Substitutions in an antibody against a J domain

An aspartate, the last residue of the histidine-proline-aspartate motif that marks J domains, lies in the middle of this binding site, with helices on either side. The target is a J domain-containing protein, possibly just one domain of it, and the binder is an antibody Fv. All the complexes here are computer models, so structures and binding outcomes alike are predictions, not measurements.

Target sequence: MNYYDILGVDENADSESIKKAYKKLAKKHHPDLNPENVKSSEEHFKKINEAYHVLIDDKEREKYDQFGSEYIPRKAPQWQATNVWTGTWDYIR

Starting design: VH: EVQLVESGGGVVQPGGSLRLSCVASGFNILNQAINWVRQAPGKGLEWVAFVIPLIDVIYYAESVRGRFTISRDDSKNTVFLQMDSLRPEDTAIYYCAKNTIMYTSENSVRLIYHWGQGTLVTVSS VL: QSALTQPASVSGSPGQSITISCTGTSSNIGGNNYVSWYRQHPGEAPKAIIFDVSSRPSGISNRFSGSKFGNTASLTISGLQAEDEADYYCAALANKVEWLFGGGTKVTVL

The two are predicted to dock like this:
């Protein structure tokens, strides 16, 4: 449910632990690595990327920890893809 | 306005080395699936390698495994293909190409969509 | 040598329809729908014209259509035009990330 649960890490996890968890989940759910389950993988991948984007950025993480369920992430549209969508994924800041 | 520009091709003797560069613009290369595809003169296309830099996922074709190595420079939005122990059959135009990732309502698109112009590698004795 | 088999050449007159075959195995073309077609004019990079067997990227004419049956994919070009003279490659996904290409078909417009 929350970003820590999505990544499967402790709320006190350091950035190295967050990166490690992200890489593991990204390999499992990345659409290019999961050709048989792209729709499901895409949906999981969006959630993982949002959590990672927030928790790996010290400033955004502090906001998230402070505001909890009222937190609104500040991010570029990086999960939107079109049929030939090639836009920038900005889930690392 | 996605663009990929290859460079670093040239003429080299068998057993030699070259490093190809693929510079990306219009997108962040770190989180994208990037392919190397080559084409020998007058021949067809051959997939060579695949990388997703952010998560350190790399695959190589059997014909180049152990001789070719992918690396990157994230600050320059660049992927490299280090080619060692080059053979005459490695002579080809080398393309850097990006997969499309779909977030549309209908699809599972696995497509090598954006291609650079290619860089020529000639391995001759 | 090529894992996917295409005819070396196909020709047609302007206005006609031609079809290019691409035969693989049950472990690639027969096993999934990740089948693509690329057109390559001389001196240019390949350009995707069909993906997922029969879908067209934005900007590709509906004169291009794709299909498959069993282990064979087909590209049909209707209303053949001079600019269709090019090399055409099929591609199929063999595993998670590896693409297999056909040997290419030279299309000649008579």

HC and LC mark the binder's heavy and light chains, each numbered sequentially. Every step changes the working design, the best so far, and is compared with it. Only improvements are carried forward.

Step 1. What does HC I52Y do in CDR-H2, where isoleucine rests against target H30 and L33?

Prediction: It diminishes binding. The model cannot place the variant with confidence, perhaps because a tyrosine ring is too large for the space beside these residues.

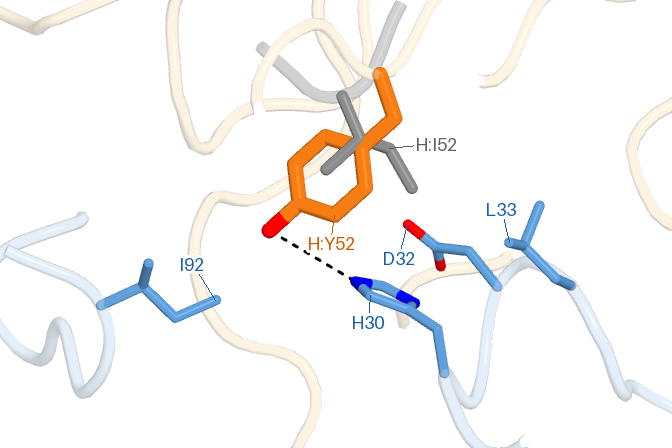
HC I52Y near target H30, D32 and L33, with the old side chain gray, the new one orange and target residues blue. These views use one predicted model apiece and draw its polar contacts as dashes; a bond that most other predictions lack is treated as absent in the text.

Step 2. HC I101, in CDR-H3, only grazes target P31, D32 and W85. How does HC I101M fare?

Prediction: The variant binds more tightly and becomes the working design. Methionine packs against target H30, P31 and F45, probably because its longer, flexible chain reaches nonpolar surface that isoleucine cannot. The binder also shifts, bringing HC L54 onto target Y52 and drawing LC L93 off target P35.

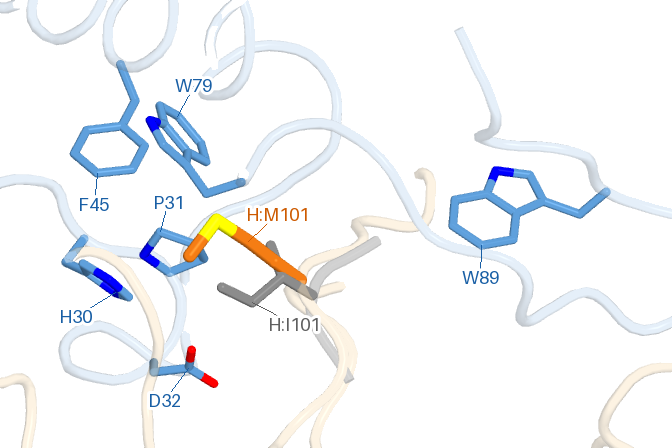
HC I101M with target H30, P31, D32 and F45.

Step 3. HC S108, in CDR-H3, now lies against target P31 and hydrogen-bonds to the backbone of target N37. What follows from HC S108L?

Prediction: Binding is much weaker, and no reliable pose emerges. Leucine has no hydroxyl to offer the backbone and may crowd a close approach.

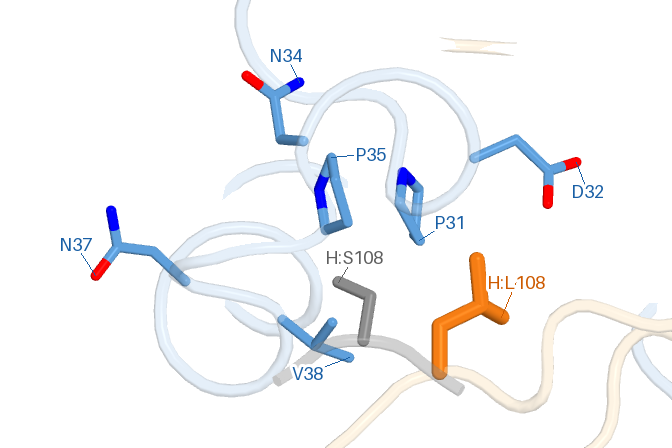
HC S108L with target P31, P35, N37 and V38.

Step 4. What about HC T100G in CDR-H3, where threonine brushes target D32 and V84?

Prediction: This is a poorer binder. Glycine only skims target I92, and in the shifted pose neighboring HC M101 leaves target H30 and P31 for W85. Added flexibility may unsettle the loop that positions the methionine.

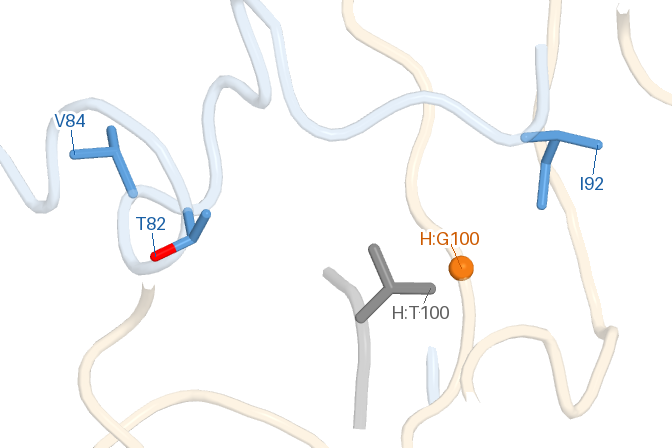
HC T100G with target T82, V84 and I92.

Step 5. How does HC S108I affect the serine position beside target P31 and N37?

Prediction: The variant is inferior by the score, though less severely than with leucine, and its placement is uncertain. Both results suggest that a small, polar residue suits this spot better than a bulky hydrocarbon.

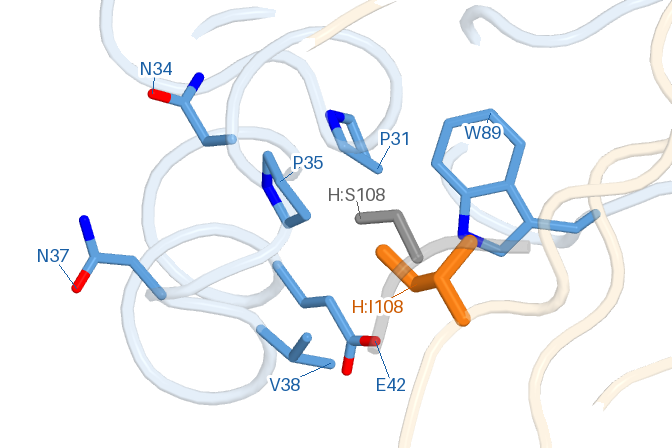
HC S108I with target P31, N37, V38 and E42.

Step 6. HC S105, in CDR-H3, makes faint contact with target V38 and K39. What comes of HC S105F?

Prediction: Binding diminishes sharply, with no dependable pose. The serine's light contacts explain little, although a phenyl ring might clash with the target or distort the loop.

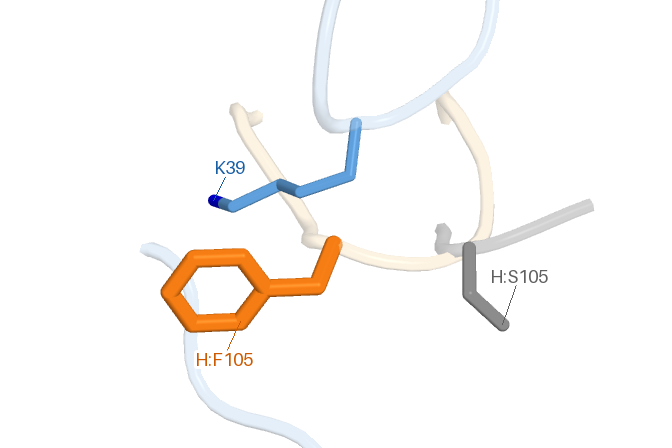
HC S105F laid onto the earlier design's pose, with target K39.

Step 7. HC R110, in CDR-H3, forms a salt bridge with target D32, hydrogen-bonds to the P31 and D32 backbone, and packs against D32 and P35. What does HC R110Y do?

Prediction: The variant binds more weakly. Tyrosine hydrogen-bonds to target D32 and keeps the packing, but the binder moves and HC M101 loses target H30. The rigid ring may fit this space awkwardly.

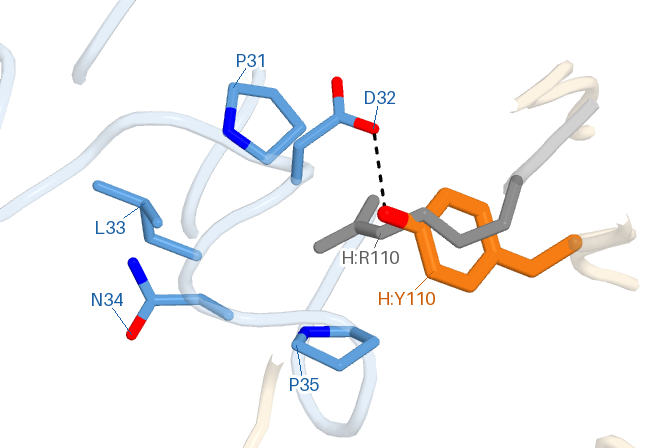
HC R110Y with target P31, D32 and P35.

Step 8. What is the effect of LC R56S in CDR-L2, where arginine just reaches target W85?

Prediction: Binding is about the same, so arginine stays. The pose shifts and serine makes no lasting contact, suggesting that the original touch adds little.

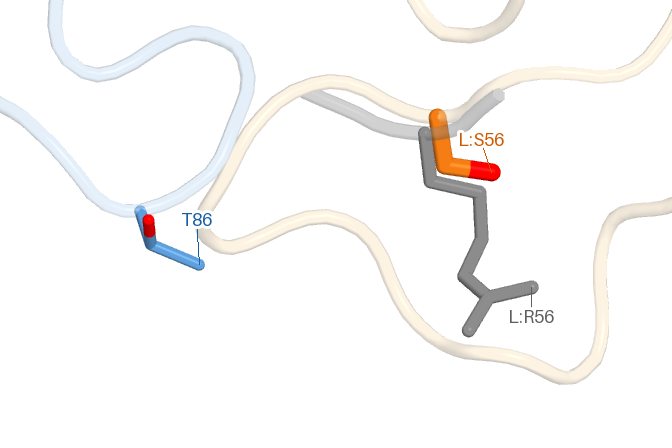
LC R56S with target T86.

Step 9. LC E98, in CDR-L3, has no consistent contact with the target. How does LC E98G turn out?

Prediction: It is a far poorer binder, and the model cannot settle on a pose. Target contacts do not account for this. Glycine may loosen the loop or remove support within the antibody.

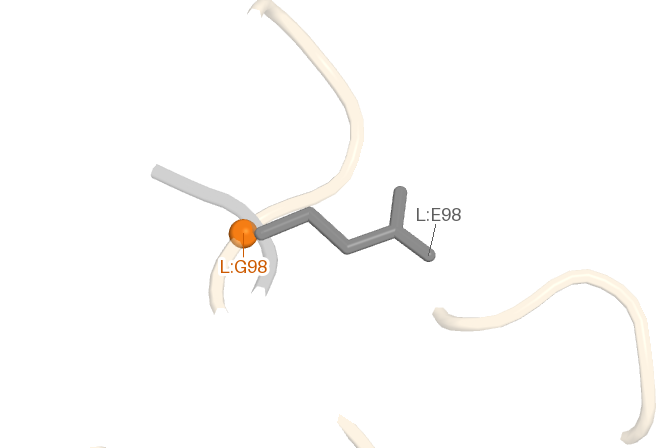
LC E98G laid onto the earlier design's pose, with no target residue close enough to draw.

Step 10. HC L54, in CDR-H2, nestles against target Y22 and Y52. What happens with HC L54W?

Prediction: Binding weakens greatly, and the arrangement of the complex is unclear. Aromatic neighbors can suit tryptophan, but its double ring probably needs more room than these tyrosines leave.

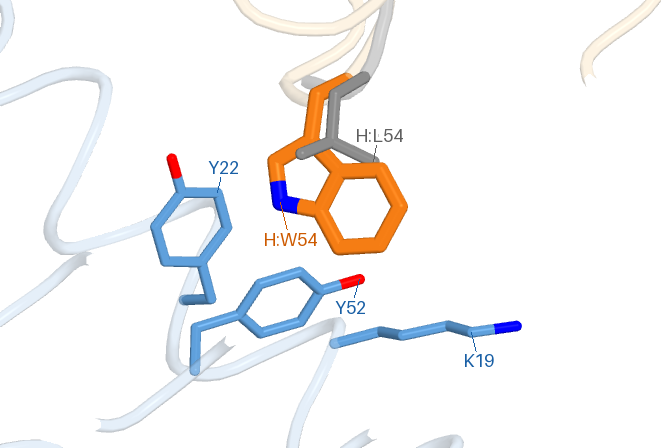
HC L54W laid onto the earlier design's pose, with target K19, Y22 and Y52.

Step 11. What does HC N107D do in CDR-H3, where asparagine lightly touches target P35, N37 and V38?

Prediction: It diminishes binding and leaves the pose in doubt. The two side chains are similar in shape, so the negative charge may be responsible, in a target segment that already carries D32 and E36.

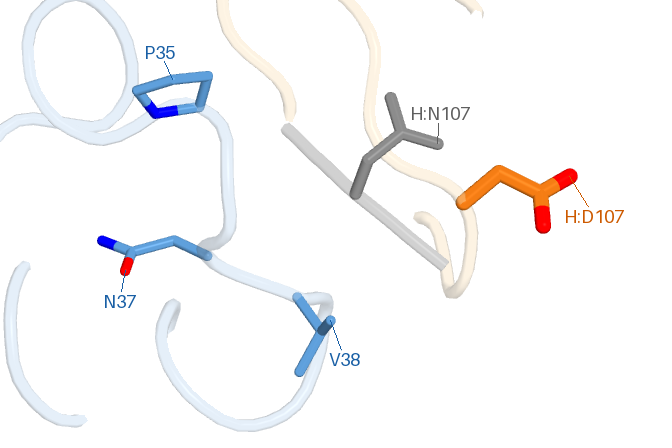
HC N107D laid onto the earlier design's pose, with target P35, N37 and V38.

Step 12. HC I55, in CDR-H2, lies along a target helix against Y22, K23, A26 and K27. How does HC I55D fare?

Prediction: The variant is far inferior by the score and has no trustworthy pose. Although lysines end in positive charges, isoleucine probably covers their hydrocarbon stems along with the alanine and tyrosine, a surface ill suited to a short, charged aspartate.

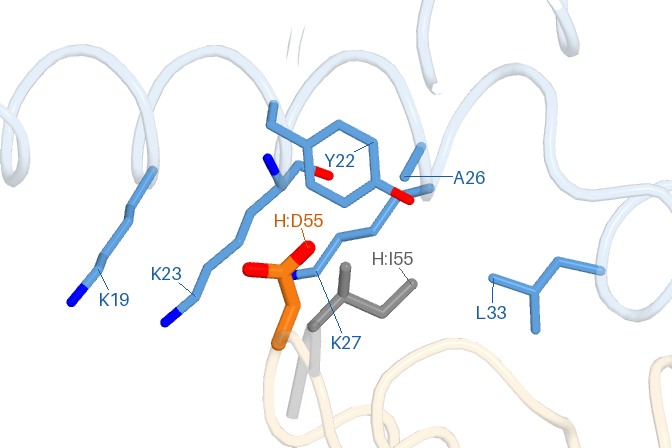
HC I55D laid onto the earlier design's pose, with target Y22, K23, A26 and K27.

Step 13. What follows from HC R110I, at the arginine that pairs with target D32, bonds to the nearby backbone and leans on P35?

Prediction: It boosts binding and joins the working design. Isoleucine packs against target P31, D32 and V38. As the pose shifts, HC N31 gains a hydrogen bond to target Y22 and packing on F45, while HC M101 trades target H30 for V38. The salt bridge is evidently dispensable in the model, and a compact hydrophobe seems to fit better than arginine or tyrosine.

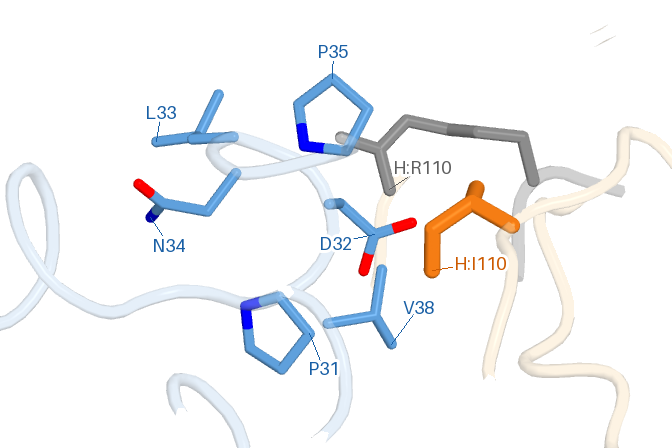
HC R110I with target P31, D32, P35 and V38.

Step 14. HC K98, at the base of CDR-H3, grazes target T82. What comes of HC K98L?

Prediction: Binding is essentially unchanged, and lysine is retained. The binder shifts and leucine finds no stable partner on the target, so this position appears peripheral.

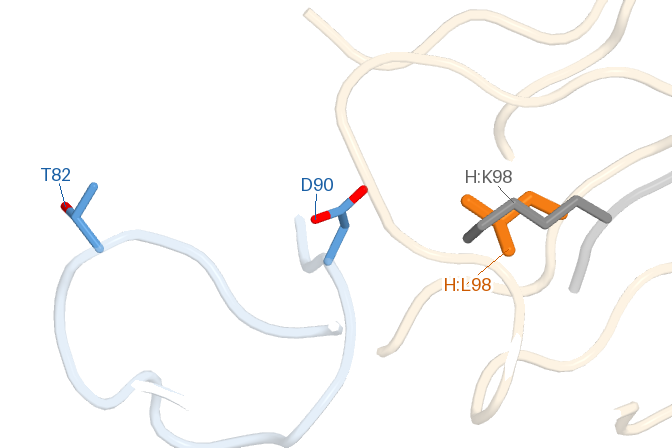
HC K98L with target T82 and D90.

Step 15. LC Y34, in CDR-L1, rests on target P35 and hydrogen-bonds to its backbone. What does LC Y34I do?

Prediction: The two designs are about level by the score, so tyrosine remains. In an adjusted pose, isoleucine packs against target P35 and E36, which may offset the lost hydrogen bond.

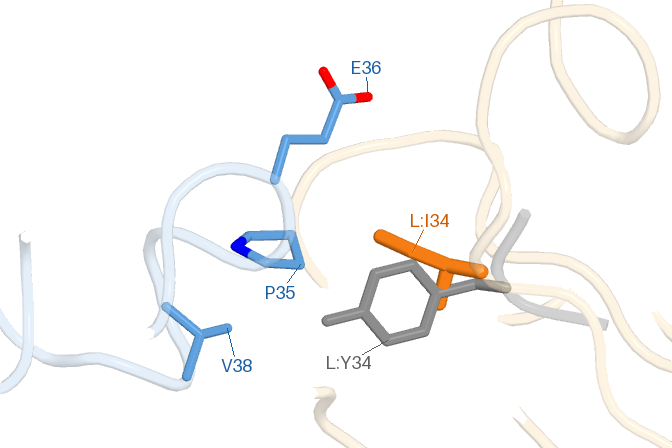
LC Y34I with target P35, E36 and V38.

Step 16. How does HC Y59F turn out in CDR-H2, where tyrosine skims target L33?

Prediction: It binds about as tightly and is not adopted. Despite a shift in pose, phenylalanine makes the same slight contact, so the hydroxyl seems to matter little.

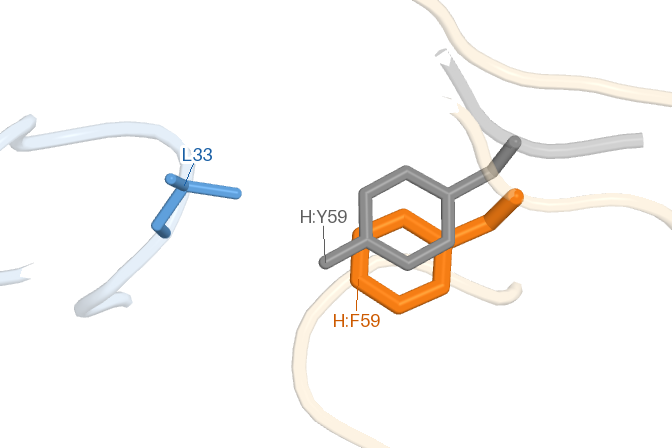
HC Y59F with target L33.

Step 17. HC N99, in CDR-H3, hydrogen-bonds to target D32. What is the effect of HC N99H?

Prediction: The variant binds more weakly. Histidine touches target D32 without the hydrogen bond, and the binder moves so that HC N31 loses target Y22 and F45. The smaller amide probably meets the aspartate at a better distance and angle.

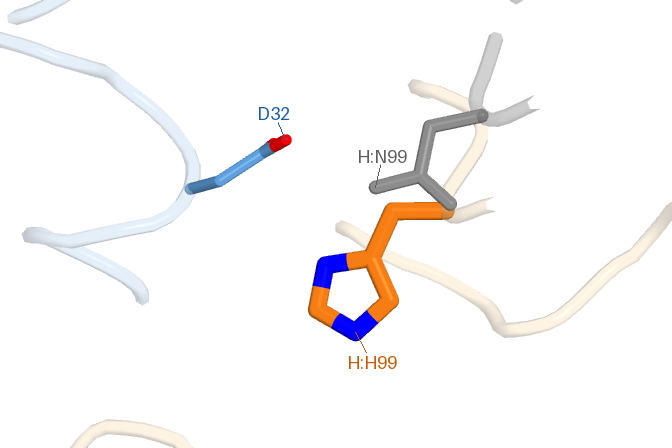
HC N99H with target D32.

Step 18. HC Y103, in CDR-H3, hydrogen-bonds to target E42 and N83 and packs against N83, W85 and Y91. What happens with HC Y103R?

Prediction: This is a better binder, and arginine is kept. It forms a salt bridge with target E42, which apparently outweighs both the lost packing and the nearby positive charge of target K46.

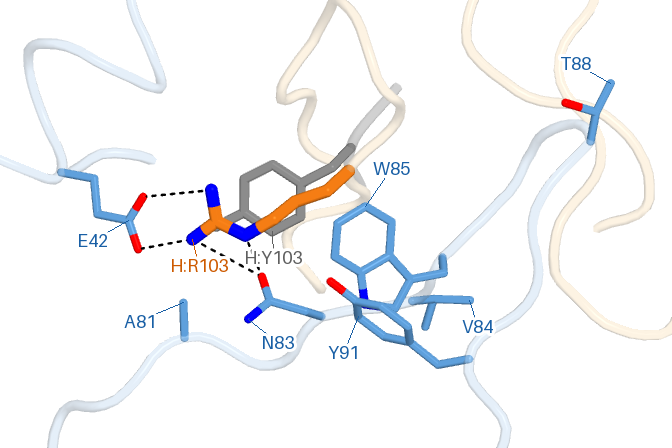
HC Y103R with target E42, N83, W85 and Y91.

The best design overall carries HC I101M + R110I + Y103R. It is predicted to bind far more tightly than the starting design, with a confidently modeled interface.

Final design: VH: EVQLVESGGGVVQPGGSLRLSCVASGFNILNQAINWVRQAPGKGLEWVAFVIPLIDVIYYAESVRGRFTISRDDSKNTVFLQMDSLRPEDTAIYYCAKNTMMRTSENSVILIYHWGQGTLVTVSS VL: QSALTQPASVSGSPGQSITISCTGTSSNIGGNNYVSWYRQHPGEAPKAIIFDVSSRPSGISNRFSGSKFGNTASLTISGLQAEDEADYYCAALANKVEWLFGGGTKVTVL

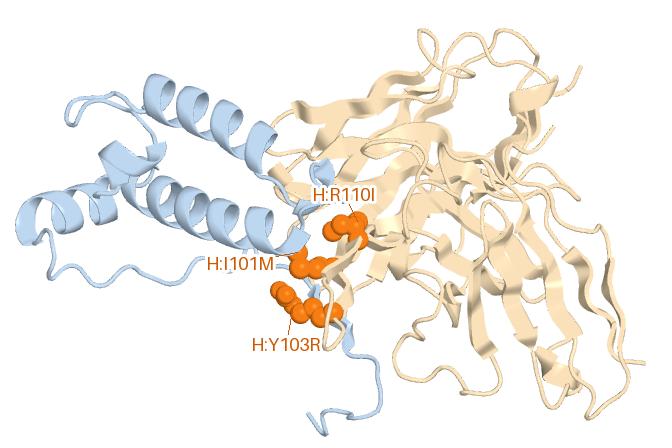
The whole final complex, with the target pale blue, the binder pale orange and side chains that differ from the start as orange spheres.

The predictions favor a binder that covers the target's H30 to P35 segment and flanking helices with mid-sized hydrophobic side chains. In CDR-H2, that means HC I52 on target H30 and L33, HC L54 on target Y22, and HC I55 across target Y22, K23, A26 and K27. In CDR-H3, it means flexible HC M101 and compact HC I110 against target P31 and V38. Target P35 accepts either tyrosine or isoleucine at LC 34.

Polar partners are favored at particular points: an amide at HC 99 for target D32 and an arginine at HC 103 for target E42. The final model also pairs HC D56 with target K23 and HC N31 with target Y22, though neither position is varied here.

The predictions disfavor aromatic rings at HC 52, 54, 99, 105 and 110, bulky hydrophobes in place of HC S108, and negative charge at HC 55 or 107. They also argue against glycine at HC 100 or LC 98, where residues with little or no target contact may help hold the binding loops in shape.